Biochemist: The target is an S4 domain protein from Alphaproteobacteria.

Target sequence: MAEAEDRDWQRLDKWLWCARVAKTRAECSRFVERGTVRLNRQPVDKPHAKLRPGDVLTLAFGSPETGVVRVWRVVALAQRRGPATEARTLYEEVL

Starting minibinder: QSRAELIRDFGIAITNLFDDVSDLQKRRPGISEEQMNRLRALRRRAKRSRSIREMREIVRELERMARGVSPEMRRQFEDTLDNMRYILREMAQ

This is the structural model for those sequences.
């Protein structure tokens, strides 16, 4: 039966954790809550926001003065938090 | 990372577990209703916990529960347990 496997979205905080944005899932949740993420150009602050393949994330890392902004396209939803090489397959860098 | 942030992260971790297990249960049942009620109670305890001792007790309860659930459910527990163990290690330093 494939009915439960047809979901096309994943929680934003879980995906970020699998993509190795932060060391822990809880840190990824706080990263989202701080307003450092845009989803398809819209600010997002809900860790449980639904993320789908093809979505575009704008991620602000570090301090406002020294930070780096990355733009990622979501390639796939994550099966697990694997090593860094696996994590890099989840997205492609737009910039 | 401050002690207060680590305590908050512990509460976030179990809340994330509860949400993940609840959602997965709707799609692929793998935990009993009794165990869901126990998880709900542990979430309440975790949100009130401020000591390493209490948090370690909660981790042990979750470890016991993880042995009695489906393999897919267990993966959710193990991810959260790794997060909680990290938090406890940081608090102990």

Structural biologist: All the structures and binding effects here are computed, not measured, and may be mistaken.

Biochemist: The first round is Y86F. In the binder's helix 4, Tyr86 rests against target Lys23 and Thr24. What happens without its hydroxyl?

Structural biologist: Predicted binding is weaker. Phenylalanine keeps the contact with Thr24 but loses Lys23, so the hydroxyl probably helps the ring engage this polar patch.

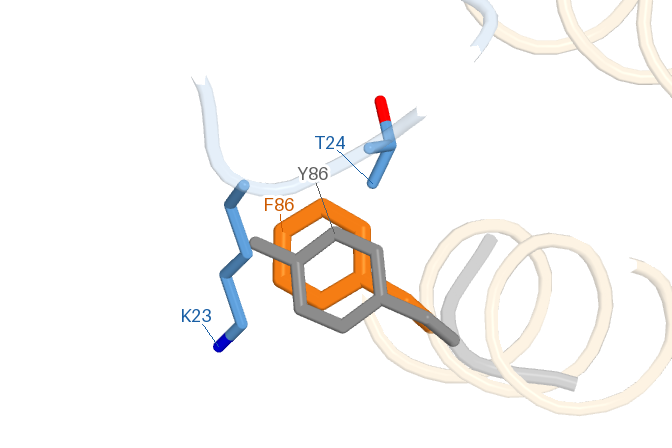
Y86F beside target Lys23 and Thr24, with the old side chain gray, the new one orange and target residues blue. These views use one predicted model apiece and draw its polar contacts as dashes; the text counts only contacts that most of the models share.

Biochemist: What about R28P? Binder Arg28 sits in a loop, without lasting target contact.

Structural biologist: Binding is predicted to be much weaker, and the binder cannot be placed reliably. Proline restricts the backbone and may distort the loop after helix 1.

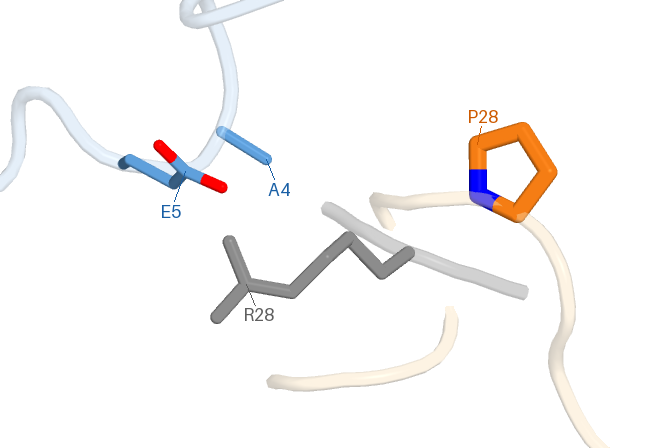
R28P, overlaid on the baseline pose, near target Ala4 and Glu5.

Biochemist: In helix 1, binder Asp9 touches target Ala26 and forms a salt bridge with Arg30. How does D9Y fare?

Structural biologist: Predicted binding is far weaker, with no clear docking arrangement. Losing the charge and adding a bulky ring could both contribute.

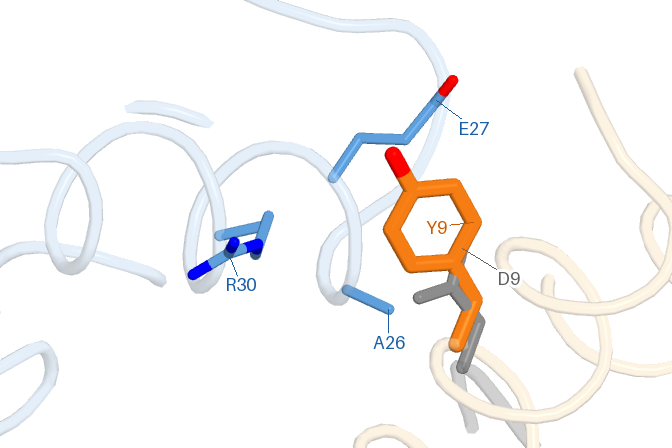
D9Y with target Ala26, Glu27 and Arg30.

Biochemist: Binder Arg27, also in helix 1, lies against target Arg7, positive beside positive. What does R27Q do?

Structural biologist: It makes predicted binding much weaker and leaves the binder's position uncertain. Whatever arginine contributes seems to outweigh the repulsion.

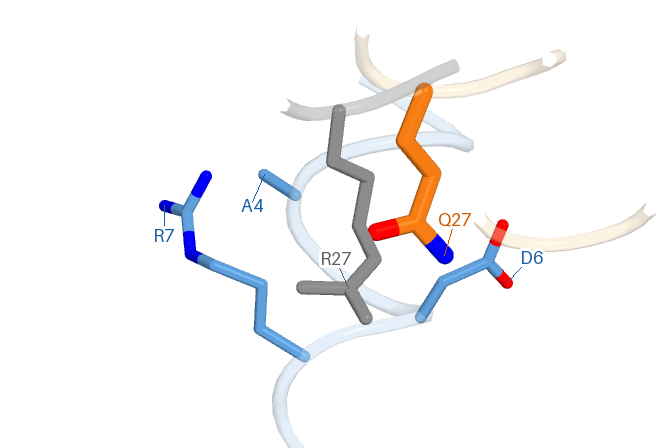
R27Q with target Ala4, Asp6 and Arg7.

Biochemist: And D79Y, where the binder's helix 4 aspartate leans on target Trp17?

Structural biologist: The prediction is much weaker binding, without a well-defined complex. Aromatic rings can pair well, but tyrosine may not fit here, or the negative charge may matter.

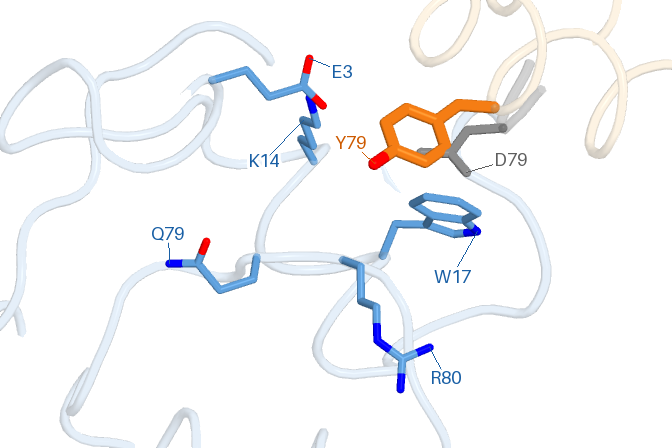
D79Y with target Glu3, Lys14, Trp17, Gln79 and Arg80.

Biochemist: E72V changes a helix 4 glutamate that makes no consistent target contact. What follows?

Structural biologist: Predicted binding is much stronger, and this design replaces the starting one as the baseline. Valine makes no consistent contact either, so contacts don't explain the gain. Removing a negative charge in the vicinity of target Glu3 might play a part.

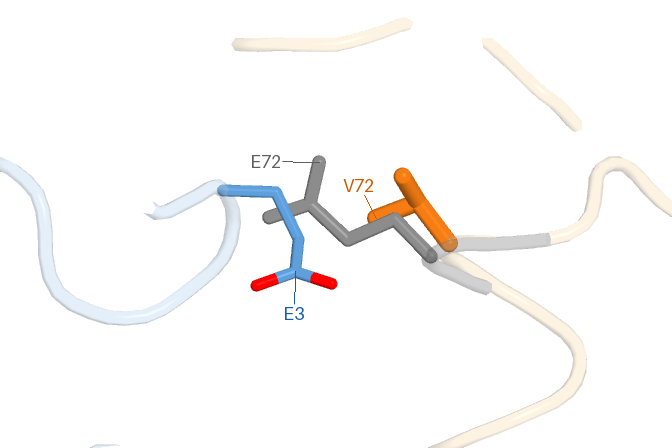
E72V with target Glu3.

Biochemist: With Val72 in place, what about D9L, replacing the aspartate that meets target Ala26 and Arg30?

Structural biologist: Modelled binding is weaker. Leucine touches target Ala26 and Glu27 but cannot form the salt bridge. Elsewhere, binder Gln1 gains a hydrogen bond to target Glu27, and binder Glu5 pairs with target Arg30 and Arg34. Binder Gln76 loses its hydrogen bond to target Lys14, as does binder Asn83 to the backbone of target Arg25. The gains apparently fail to cover the losses.

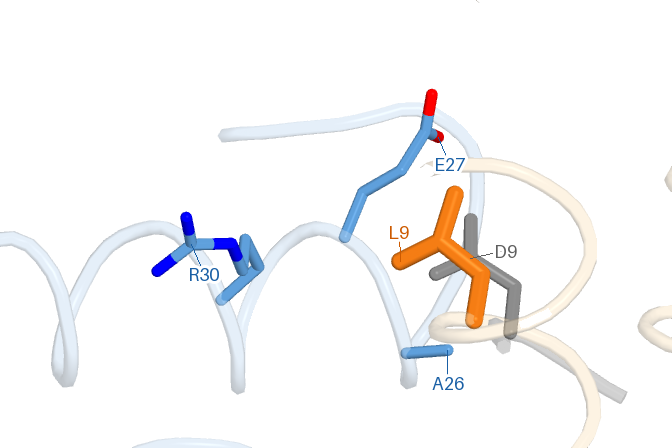
D9L with target Ala26, Glu27 and Arg30.

Biochemist: Y86Q puts glutamine where tyrosine meets target Lys23 and Thr24. How does that compare?

Structural biologist: It is far weaker in predicted binding, and no dependable pose emerges. Taken with Y86F, this suggests that both the ring and its polar tip matter.

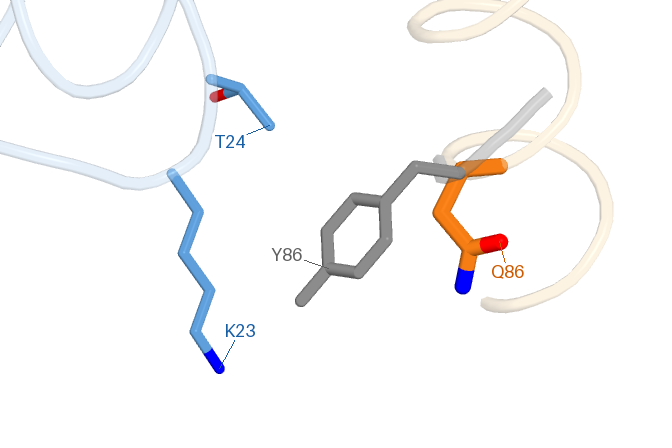
Y86Q with target Lys23 and Thr24.

Biochemist: Binder Asp23 in helix 1 forms a salt bridge with target Arg7. What comes of D23S?

Structural biologist: Weaker binding is predicted. Serine only grazes Arg7, probably because it is too short and lacks the charge to hold it.

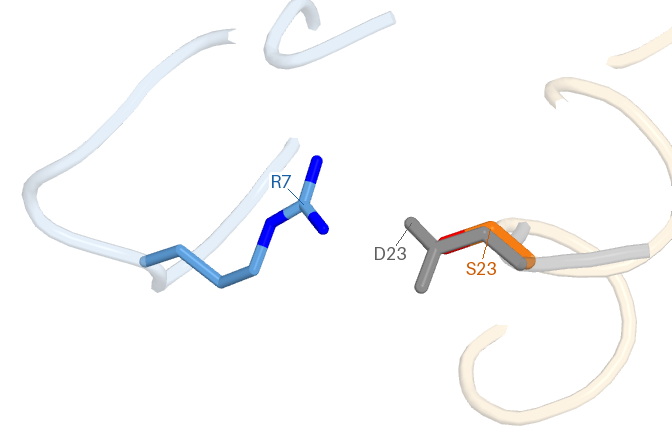
D23S with target Arg7.

Biochemist: And E54D, in the binder's helix 3, away from the target?

Structural biologist: Predicted binding is essentially unchanged, so the baseline keeps Glu54. Aspartate preserves the charge and likewise stays clear of the interface.

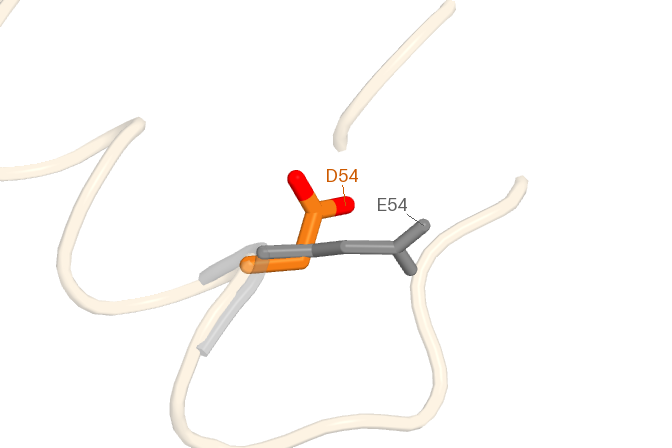
E54D, with no target residue close enough to draw.

Biochemist: What does D19H do? That helix 1 aspartate pairs with target Arg11.

Structural biologist: Predicted binding becomes much weaker. Histidine scarcely reaches Arg11, and a larger, mostly neutral ring presumably suits this positive surface less well than an acid.

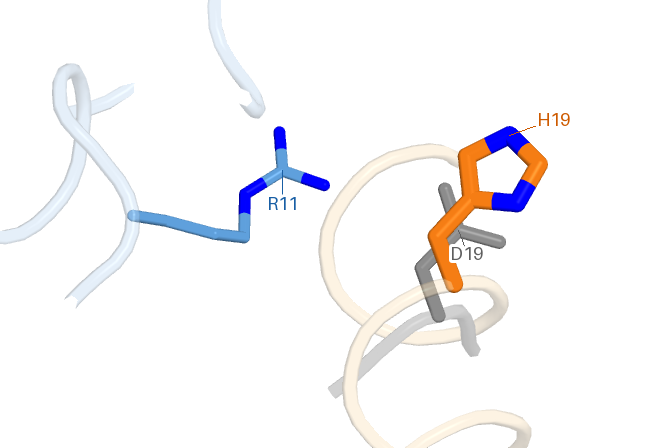
D19H with target Arg11.

Biochemist: Its neighbor, binder Asp20, makes a salt bridge with target Arg25. What about D20Y?

Structural biologist: That gives far weaker predicted binding and no settled placement. Tyrosine removes the charge and may crowd the site.

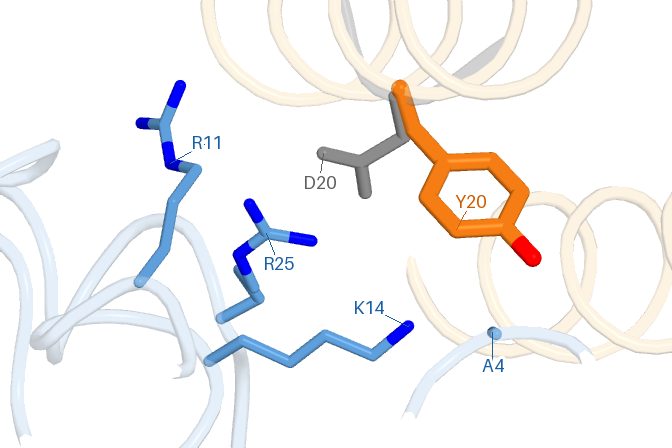
D20Y, overlaid on the baseline pose, with target Ala4, Arg11, Lys14 and Arg25.

Biochemist: V72Y replaces the binder's new valine, which has no regular target partner. What is the result?

Structural biologist: Much weaker binding is predicted. Tyrosine finds no regular partner either, so contacts again offer no explanation. Both are uncharged, which suggests that size or shape matters here.

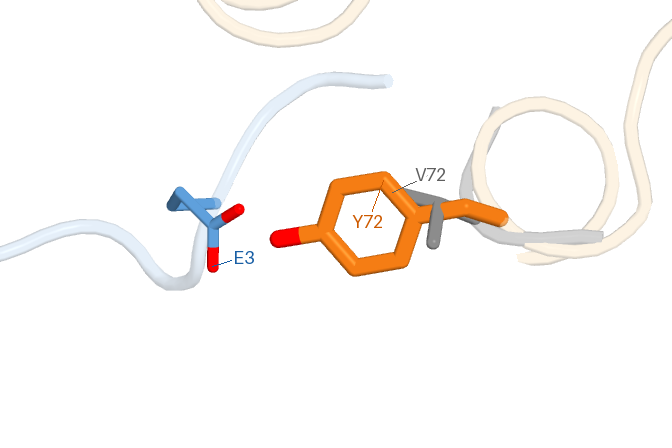
V72Y with target Glu3.

Biochemist: How about D20E, lengthening the acid that pairs with target Arg25?

Structural biologist: Predicted binding is far weaker, and the complex is poorly defined. Since the charge is preserved, aspartate's shorter reach appears important.

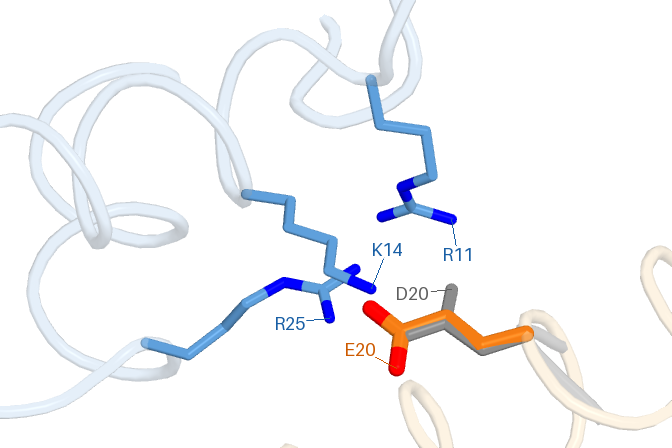
D20E, overlaid on the baseline pose, with target Arg11, Lys14 and Arg25.

Biochemist: R27F swaps the arginine lying against target Arg7 for an aromatic ring. How does it do?

Structural biologist: Binding comes out much weaker in the prediction. Phenylalanine merely brushes target Ala4, and losing the contact with Arg7 may be the cost.

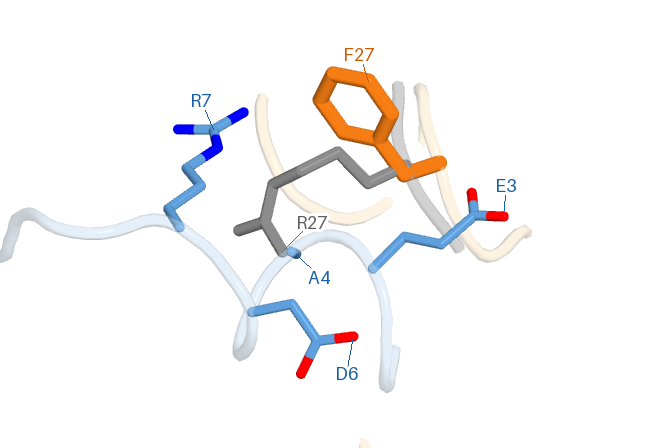
R27F with target Glu3, Ala4, Asp6 and Arg7.

Biochemist: Binder Arg75 in helix 4 has no persistent target contact. What happens with R75E?

Structural biologist: Predicted binding is much weaker, with no reliable pose to explain why. The reversed charge might repel target Glu3 or unsettle the binder's own helix.

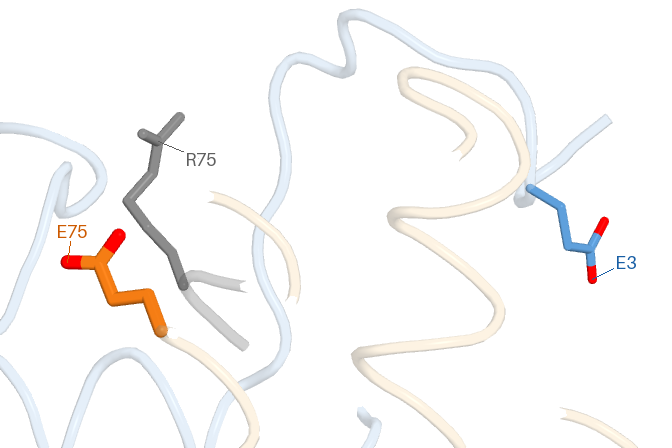
R75E with target Glu3.

Biochemist: And R27E, reversing the binder's charge next to target Arg7?

Structural biologist: Far weaker binding is expected, and the docking is uncertain. Glutamate could in principle pair with Arg7, but target Glu3, Glu5 and Asp6 make that loop acidic. That may be why the predictions prefer arginine to glutamine, phenylalanine and glutamate alike.

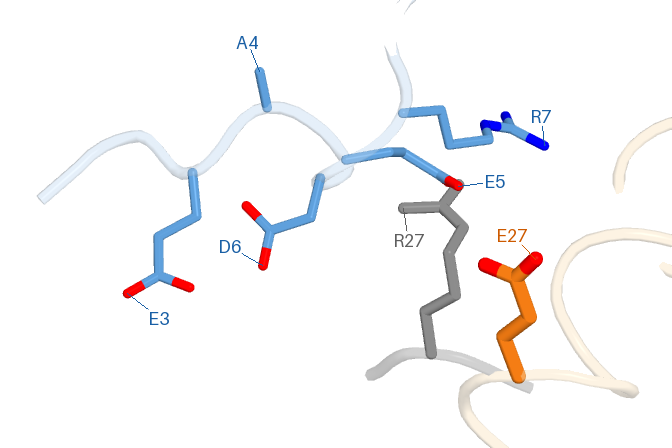
R27E with target Glu3, Ala4, Glu5, Asp6 and Arg7.

Biochemist: In helix 1, binder Asn16 hydrogen-bonds to target Arg11 and Ser29 and rests on Arg25. What does N16H do?

Structural biologist: Predicted binding is stronger, so His16 joins Val72 in the baseline. Histidine keeps the Ser29 and Arg25 contacts and hydrogen-bonds to target Asp13 instead of Arg11. Binder Asp79 gains a salt bridge with target Lys14, while binder Gln76 loses its hydrogen bond to that lysine and binder Asp19 loses its bridge to target Arg11. The ring may span Asp13 and Ser29 well, though the surrounding shifts could also contribute.

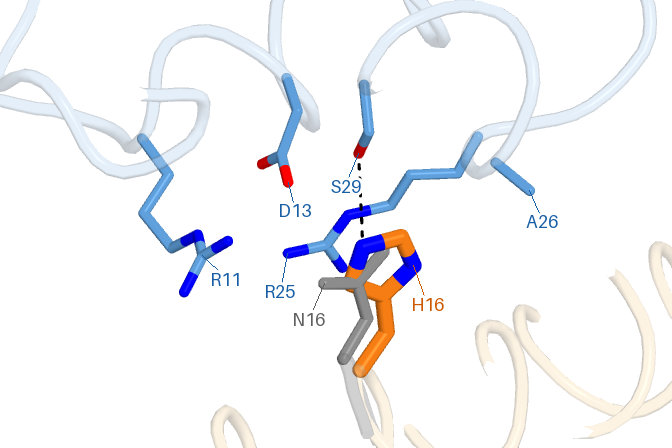
N16H with target Arg11, Asp13, Arg25, Ala26 and Ser29.

Biochemist: With His16 present, how does D20E fare at the aspartate paired with target Arg25?

Structural biologist: Predicted binding is again much weaker. Glutamate forms salt bridges with target Lys14 and Arg25, but binder His16 loses its hydrogen bond to target Ser29. The longer side chain may nudge helix 1 out of position.

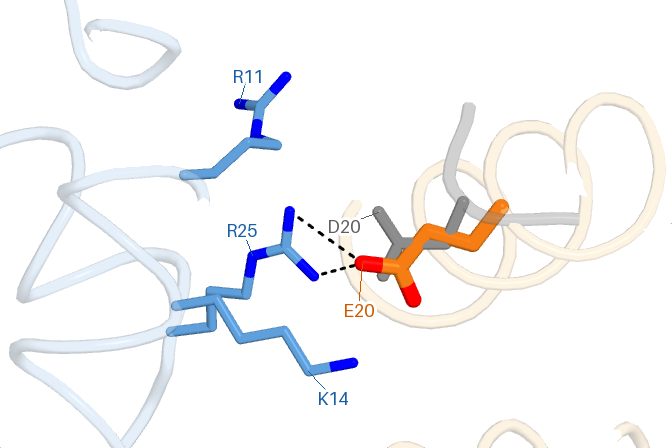
D20E with target Arg11, Lys14 and Arg25.

Biochemist: Which design comes out best overall?

Structural biologist: The one with the mutations E72V and N16H. Its predicted binding is much stronger than the starting design's, and its interface is modelled with confidence.

Final sequence: QSRAELIRDFGIAITHLFDDVSDLQKRRPGISEEQMNRLRALRRRAKRSRSIREMREIVRELERMARGVSPVMRRQFEDTLDNMRYILREMAQ

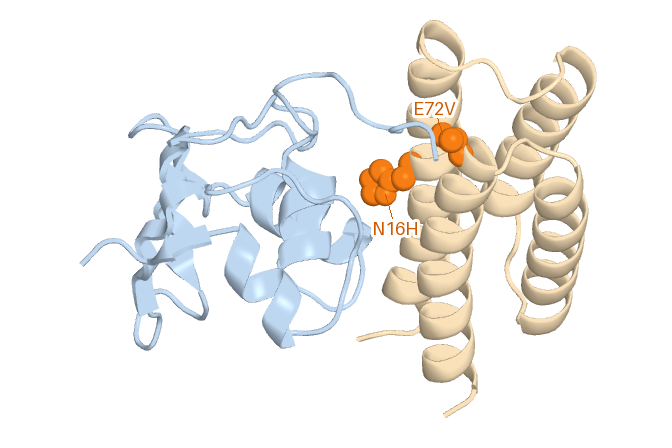
The whole final complex, with the target pale blue, the binder pale orange and side chains that differ from the start as orange spheres.

Biochemist: So what does this target want from a binder?

Structural biologist: The predictions favor a largely polar interface on helices 1 and 4. On helix 1, binder Asp9, Asp20 and Asp23 pair with target Arg30, Arg25 and Arg7, respectively, and position 20 needs the shorter acid. Binder Asp19 is preferred to histidine, although its salt bridge is absent from the final model. Histidine at 16 links target Asp13 and Ser29, and arginine at 27 pairs with target Asp6 while lying against Arg7. Binder Ile12, never varied, covers target Ala26.

On helix 4, they favor aspartate at 79, against target Lys14 and Trp17, and tyrosine at 86, against target Lys23 and Thr24. Binder Asn83, also never varied, meets target Trp17, Thr24 and the Arg25 backbone. Valine at 72 and arginine at 75 are preferred for reasons the contacts don't reveal.

The predictions argue against trading the interface aspartates for bulky or neutral residues, putting proline at 28, or replacing binder Arg27 just because a like charge sits beside it.